User: A histidine in a loop, opening the conserved His-Pro-Asp motif, marks this site on the J domain of Arabidopsis thaliana mitochondrial chaperone protein dnaJ GFA2. The binder is a 94-residue minibinder.

Target: DYYSVLGVSKNAQEGEIKKAYYGLAKKLHPDMNKDDPEAETKFQEVSKAYEILKDKEKRDLYDQVG

Starting binder: MEEKIIRLEKELREALEEAEEYIKEMERLVEEGSLKEAFDYIVILFNRFEEVVDILEELSPYNKRLARRYAREEDRLQNEFNSLIKEIIRKRRQ

Predicted starting complex, target first:
Amino acid sequence: DYYSVLGVSKNAQEGEIKKAYYGLAKKLHPDMNKDDPEAETKFQEVSKAYEILKDKEKRDLYDQVG
Amino acid sequence: MEEKIIRLEKELREALEEAEEYIKEMERLVEEGSLKEAFDYIVILFNRFEEVVDILEELSPYNKRLARRYAREEDRLQNEFNSLIKEIIRKRRQ
């Protein structure tokens, strides 16, 4: 669930989604300096969730097919 | 009221211009293969984008149309930044 990946509600507004993404991405960045493949995978998951939820059309489609 | 909008727009423009300058330098470093130096910009830029969103949220109640215009610019810069992060990760894998 992309909302749970970002730790936001299904009613989250665009600004809340952006701030959740930026905060999570910063935490995962230090782990990339340690060559941690789990941090990289988590970063990609967070980035994918953000890609879908930041775009109104993609978000609407995601919510529709649930 | 107008003075607050003018101040917020100035802060927003300055933050976005600075972010764009950092993205251009980061892009140059990635093209040169200087991945460690490019890496140093990642946290700085995430912090800058958080600040932009805060300013946009403060501006929006006063001038929603103006806030939306700058939000689109922030989205454009953020997309460029994310593409560079993906490139850095790919190049680290060899």
């Amino acid at each position: 669930d992309y909302y749970s990946v970002l730790g936001v509600s299904k009613n989250a507004q665009e600004g809340e989604i952006k701030k959740a993404y930026y905060g999570l991405a910063k935490k995962l960045h230090p782990d990339m300096n340690k060559d941690d493949p789990e941090a990289e995978t988590k970063f990609q998951e967070v980035s994918k969730a953000y890609e879908i939820l930041k775009d109104k059309e993609k978000r609407d489609l995601y919510d529709q097919v649930g | 009221m107008e003075e607050k909008i003018i101040r917020l727009e100035k802060e927003l423009r300055e933050a976005l211009e600075e972010a764009e300058e950092y993205i251009k330098e980061m892009e140059r470093l990635v093209e040169e293969g200087s991945l460690k130096e490019a890496f140093d910009y990642i946290v700085i830029l995430f912090n800058r984008f958080e600040e932009v969103v805060d300013i946009l949220e403060e501006l929006s109640p006063y001038n929603k149309r103006l806030a939306r215009r700058y939000a689109r610019e922030e989205d454009r810069l953020q997309n460029e930044f994310n593409s560079l992060i993906k490139e850095i990760i790919r190049k680290r894998r060899q």

What kind of evidence is there?

Advisor: All structures and outcomes are computed, with no experiment behind them. Each mutant is compared with the incumbent, the best design so far.

User: Binder E50, on helix 2, touches target Y22 and salt-bridges target K26. Is E50K expected to bind less well?

Advisor: Yes, weaker binding is predicted. No reliable pose emerges, probably because lysine turns attraction to target K26 into repulsion.

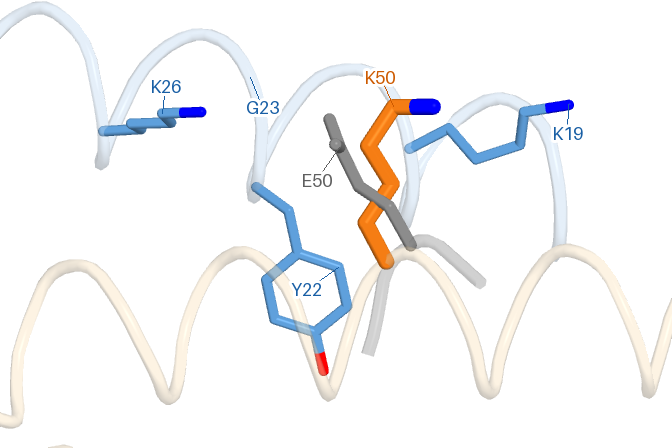
E50K near target Y22 and K26, with the old side chain gray, the new orange and target residues blue. Only one of the repeated predictions is pictured each time, with dashes for its possible hydrogen bonds; only those that persist from model to model count as bonds in the text.

User: Binder I89, on helix 3, rests on target F43. How should I89M rank?

Advisor: Level with the incumbent, by prediction. Flexible methionine also reaches target P30 and E40, without evident benefit.

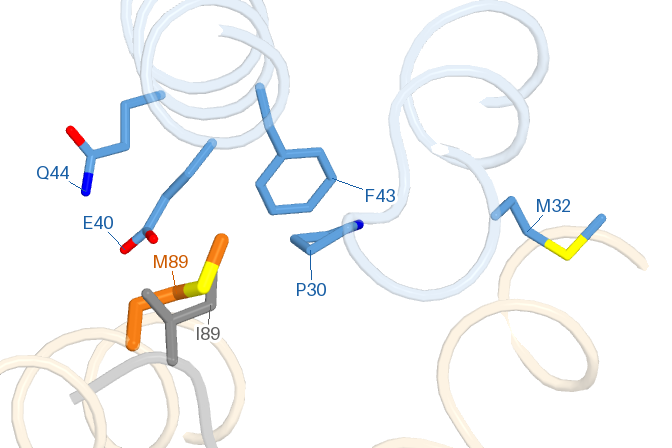
I89M near target P30, E40 and F43.

User: Is predicted binding worse or better with E50Y, Q78D and N82T? On helix 3, binder Q78 touches target Y22 and Y50 and hydrogen-bonds target K54; N82 hydrogen-bonds target Y21.

Advisor: Far better, as modelled, making this the incumbent. Binder Y50 lies against target K19 and Y22, and T82 against target Y21. D78 salt-bridges target K18 and K54 and hydrogen-bonds target Y22 and Y50, while binder K86 pairs with target E51. Aspartate plausibly suits this cluster of positive charges and hydroxyls, though no mutation is isolated.

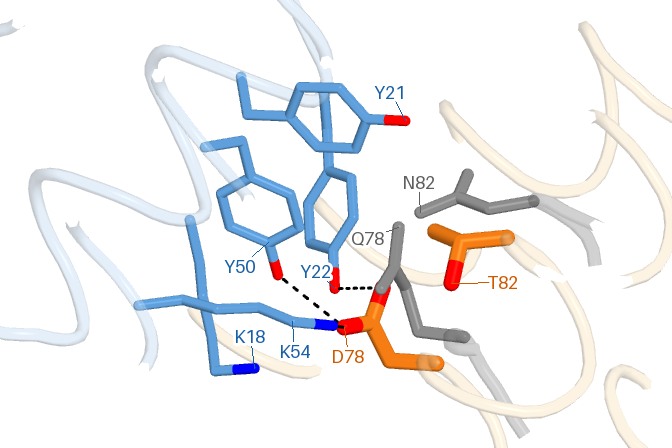
Q78D and N82T near target K18, Y21, Y22, Y50 and K54.

User: Binder R92 now has no stable contact. Would one expect R92K to bind less well?

Advisor: No, comparable binding is expected. Lysine keeps the charge and likewise finds no partner.

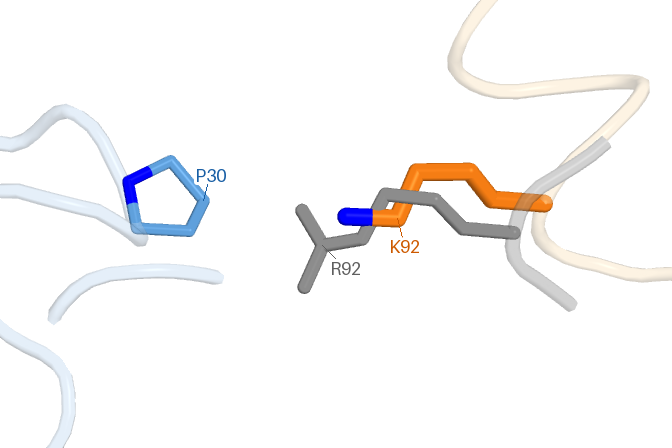
R92K near target P30.

User: Binder F39, on helix 2, leans on target H29. Where should F39S rank?

Advisor: Above the incumbent in prediction, so it is kept. Serine hydrogen-bonds target D31; a small side chain may fit better beside this polar motif.

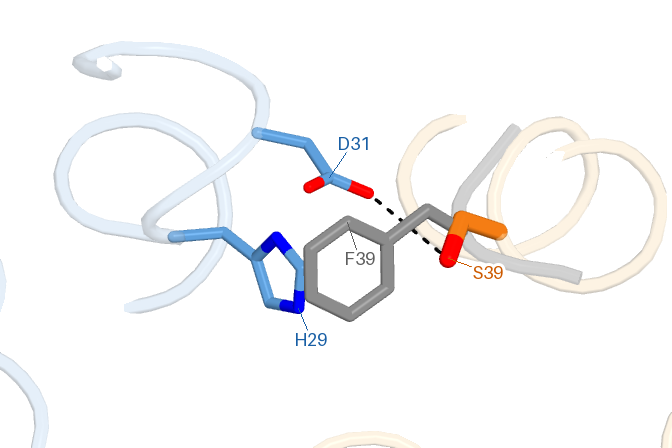
F39S near target H29 and D31.

User: Worse or better with F46Y, F49E and R93F? On helix 2, binder F46 nestles against target Y21, Y22, A25 and K26, and F49 against target Y22. Binder R93 salt-bridges target E40.

Advisor: Predicted worse. Y46 and E49 keep those neighbors, but F93 trades the bridge for target P30. Binder D78 loses its bridge to target K18, and I85 leaves target F43. Lost charge pairs and added polarity in a hydrophobic patch could both contribute.

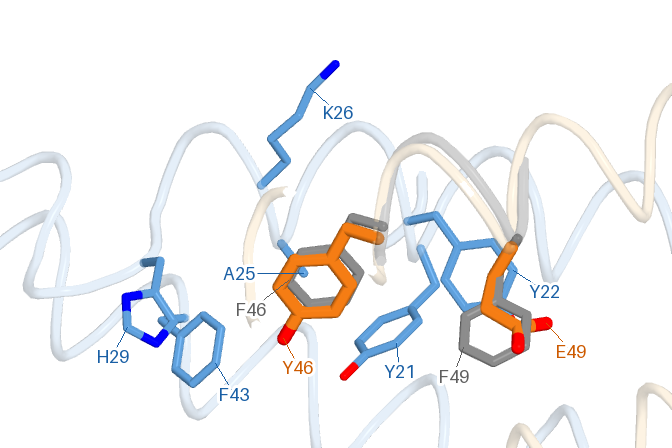
F46Y and F49E near target Y21, Y22, A25 and K26.

User: Would one anticipate a loss from V43L, F46M and E74D? Besides F46's patch, binder V43 touches target K26 and M32, and E74 bridges target K18 and hydrogen-bonds target Y22.

Advisor: Yes, much weaker binding is predicted. M46 loses both target tyrosines and L43 loses target M32. Shorter D74 keeps only its bridge, and D78's bridge to target K18 breaks. Reduced coverage of the tyrosines is a likely cause.

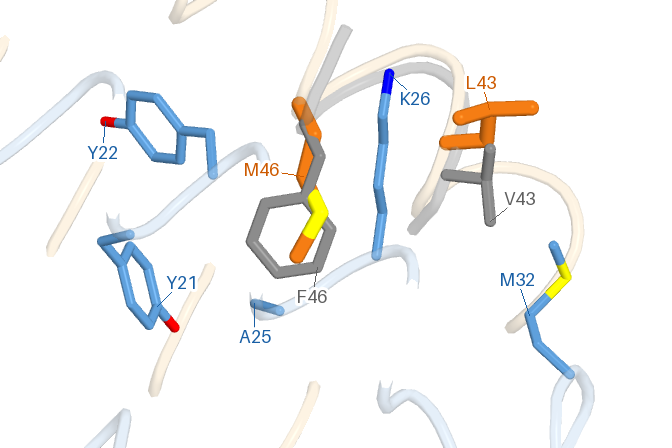
F46M and V43L near target Y21, Y22, K26 and M32.

User: How should N79W, I88T and I89M rank? Binder N79 hydrogen-bonds target K54, I88 has no lasting contact, and I89 touches target F43.

Advisor: Above the incumbent, as computed, and all are kept. W79 lies along target K54, T88 stays unengaged, and M89 spans target P30, E40 and F43. Binder F46 gains target F43, while S39 loses its hydrogen bond. Since I89M alone is neutral earlier, tryptophan covering the lysine's hydrocarbon stem is a plausible, unproven contributor.

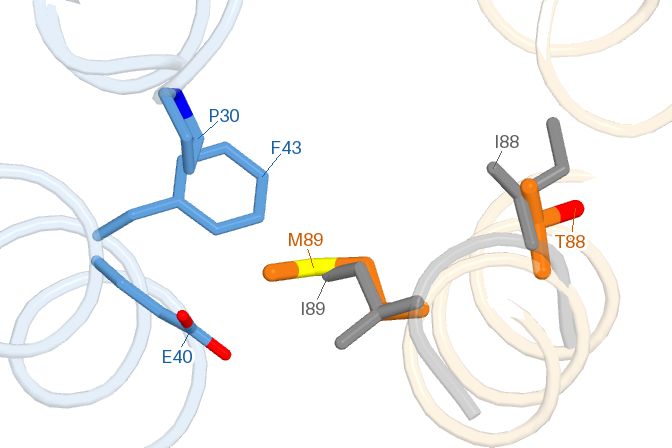
I89M and I88T near target P30, E40 and F43.

User: Is modelled binding worse or better with F49L, D54S and K64P? Binder F49 touches target Y22, D54 bridges target K19, and K64 has no partner.

Advisor: Neither; it is predicted unchanged. L49 retains target Y22, S54 only grazes target K19, and P64 stays clear. D78's bridge to target K18 goes too, so that bridge alone seems not to be decisive.

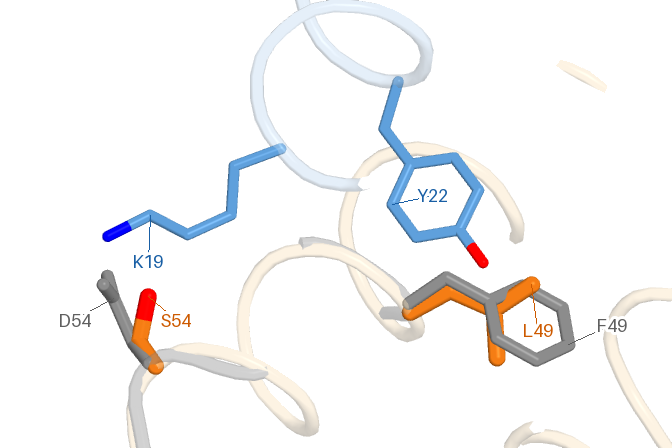
F49L and D54S near target K19 and Y22.

User: Would one expect S39A, D78T and I85K to bind less well? Binder S39 skims target D31, D78 holds its lysine and tyrosine network, and I85 touches target F43.

Advisor: Yes, far weaker binding is expected. A39 changes little, but T78 merely brushes target Y22, and K85 leaves target F43, just skimming target Y21. Dismantling the network and putting charge by an aromatic ring probably both hurt.

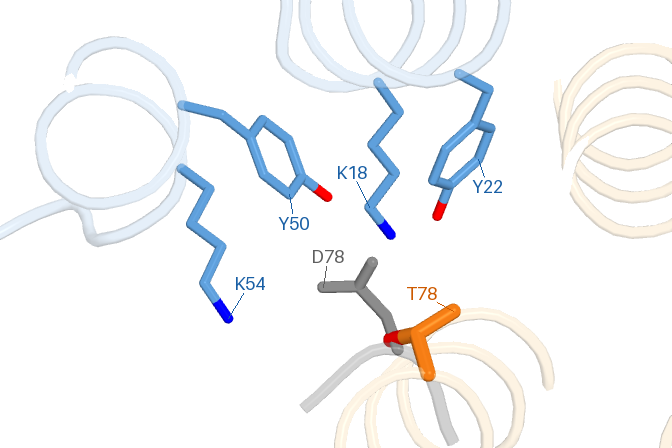
D78T near target K18, Y22, Y50 and K54.

User: Where should F46P, F49I and E57P rank? Binder F46 and F49 cover the aromatic patch, and E57 bridges target K19.

Advisor: Far below the incumbent, by prediction. The pose shifts, P46 and I49 touch only target Y22, and P57 loses its partner. Prolines probably distort helix 2, besides removing a ring and a charge.

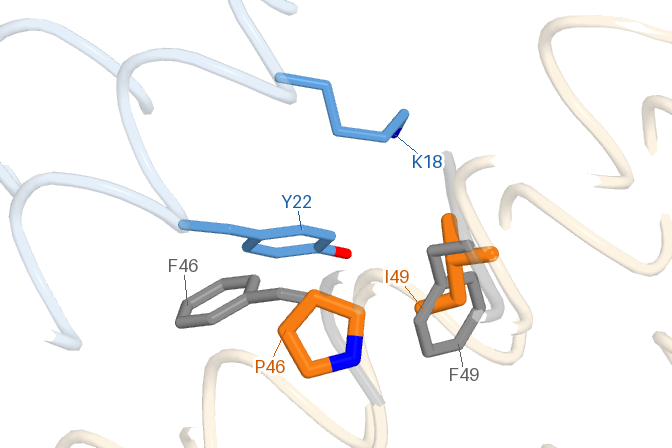
F46P and F49I near target K18 and Y22, with the old binder laid onto the new pose.

User: Worse or better with M89I and R92A? Binder M89 spans target P30, E40 and F43, and R92 now bridges target D31.

Advisor: Worse, as modelled. I89 keeps only target F43 and A92 touches nothing, though S39 regains its hydrogen bond. Given the earlier tie at 89, the lost bridge may matter more.

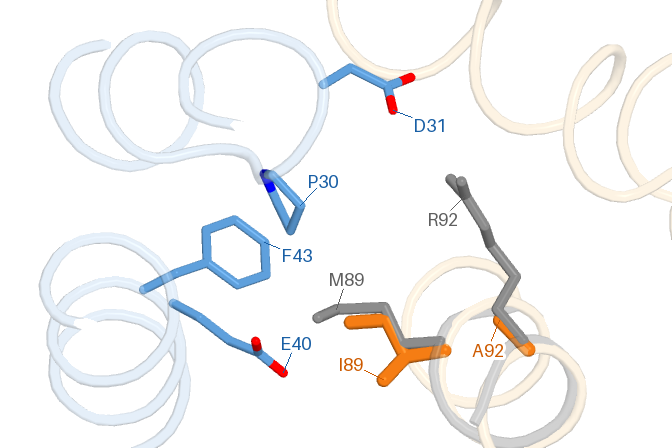
M89I and R92A near target P30, D31, E40 and F43.

User: Is the mutant with V43I and N47S expected to bind less well? Binder V43 touches target K26 and M32, and N47 hydrogen-bonds target K26.

Advisor: No, better binding is predicted, and this becomes the incumbent. I43 adds target H29, which binder I42 releases, and S47 keeps the hydrogen bond. Fuller packing may outweigh binder D40's new proximity to like-charged target D31.

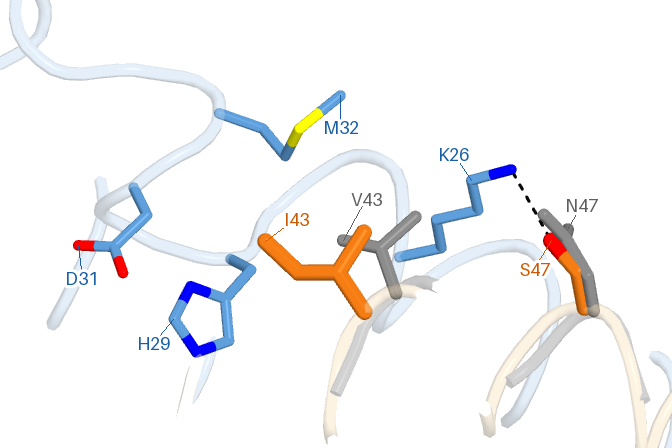
V43I and N47S near target K26, H29 and M32.

User: How should Y50Q and R92F rank? Binder Y50 lies against target K19 and Y22; R92 bridges target D31.

Advisor: Far below the incumbent, as computed. Q50 keeps only target Y22, F92 finds no partner, and binder V53 slips off target G15 and K18. Losing the broad ring probably compounds the lost bridge.

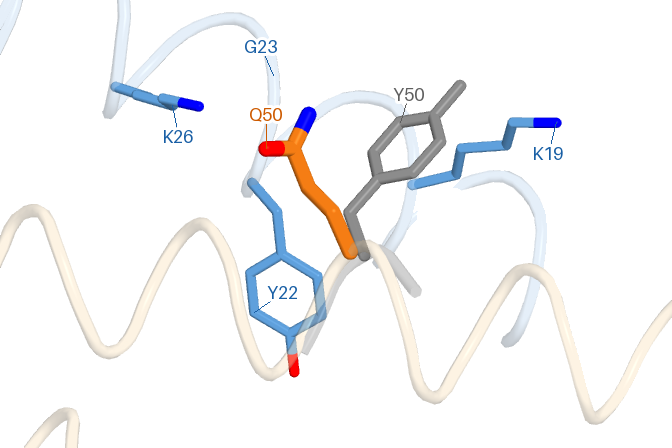
Y50Q near target K19 and Y22.

User: Is computed binding worse or better with I43L, D75A and M89L? Binder I43 touches target K26, H29 and M32, and M89 its three neighbors. D75 bridges target K18 but sits near like-charged target E14.

Advisor: Predicted worse. L43 keeps its neighbors, A75 has none, and L89 reaches only target F43. The lost bridge or reduced packing could be responsible.

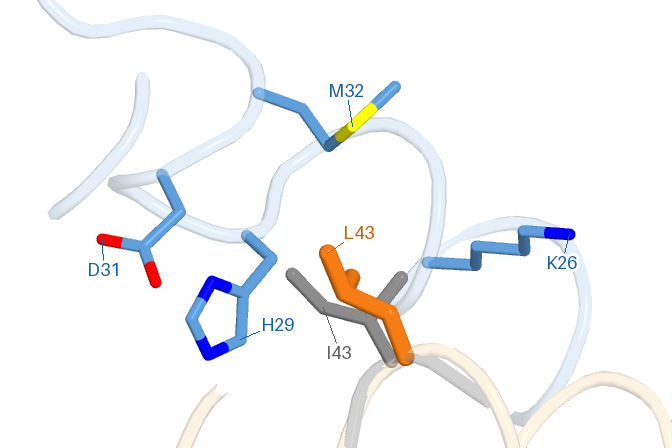
I43L near target K26, H29 and M32.

User: Binder F49 touches target Y22. Would one expect F49L alone to bind less well?

Advisor: No, similar binding is expected. Leucine holds the contact, suggesting a ring is unnecessary here.

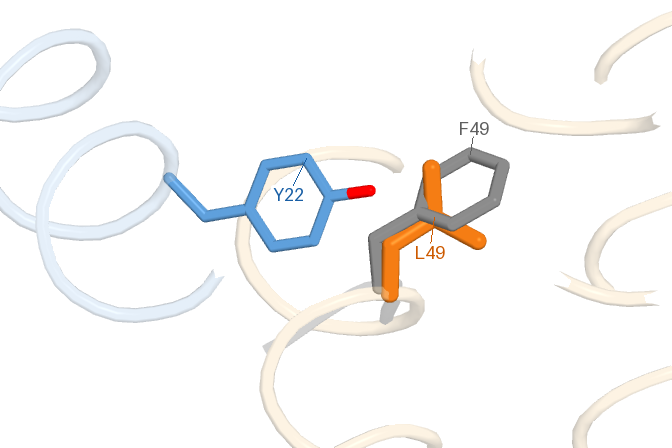
F49L near target Y22.

User: How should F49L rank with D54S, which replaces a binder aspartate bridging target K19?

Advisor: Level, by prediction. L49 stays on target Y22, while S54 hardly reaches the lysine, apparently at little cost.

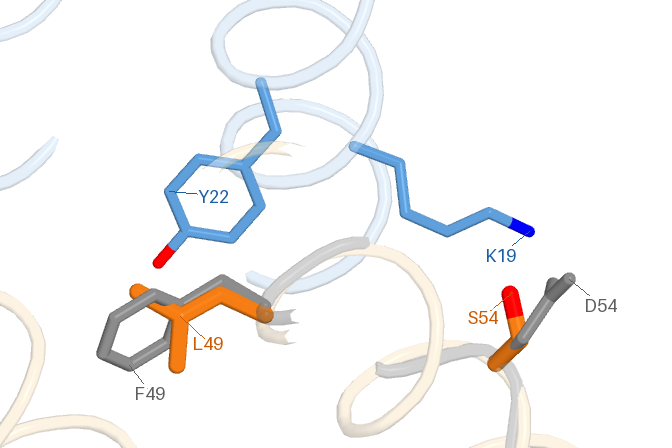
F49L and D54S near target K19 and Y22.

User: Worse or better with D54S alone, at that same bridge?

Advisor: Neither, as modelled. The bridge goes, but binder E57 also pairs with target K19, perhaps making it redundant.

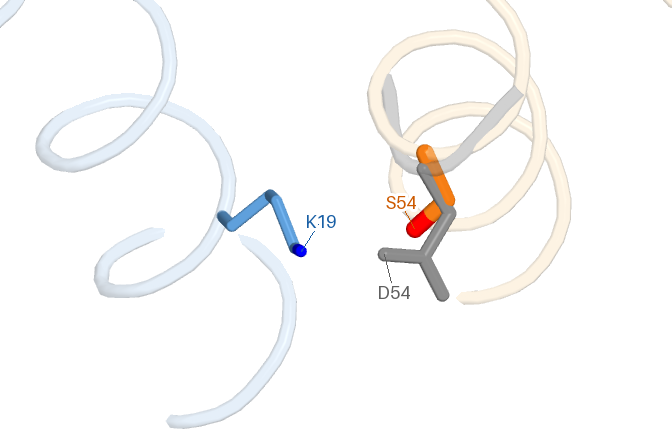
D54S near target K19.

User: Which design is best overall?

Advisor: The incumbent carrying F39S, V43I, N47S, E50Y, Q78D, N79W, N82T, I88T and I89M. It is predicted to bind far better than the start, with a confident interface.

Final binder: MEEKIIRLEKELREALEEAEEYIKEMERLVEEGSLKEASDYIIILFSRFYEVVDILEELSPYNKRLARRYAREEDRLDWEFTSLIKETMRKRRQ

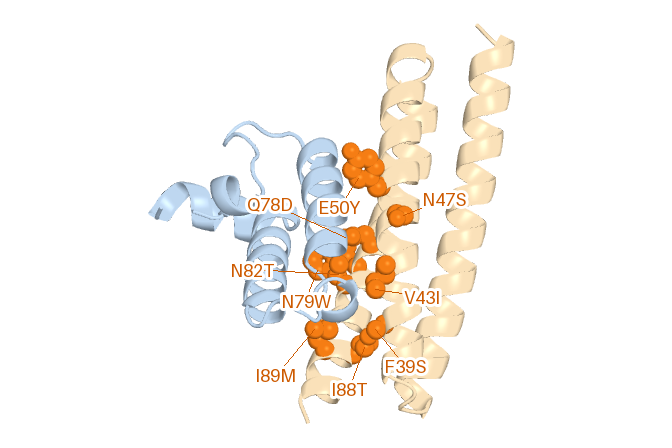
The final complex, target pale blue and binder pale orange, with changed side chains as orange spheres.

User: What does this target want from a binder?

Advisor: The predictions favor aromatic binder residues at 46 and 50 around target Y22, and aspartate at 78 between target K18 and K54, supported by E74 and D75. They favor hydrophobic I43 by target H29, I85 and M89 on target F43, and W79 along target K54. Small serine suits 39, and R92 and R93 complement target D31 and E40. Binder 49 accepts leucine, and 54 serine.

They disfavor lysine at 50 and, judging from combined mutations, prolines in helix 2, charge at 85, and removing the rings at 46 and 50 or the carboxylate at 78.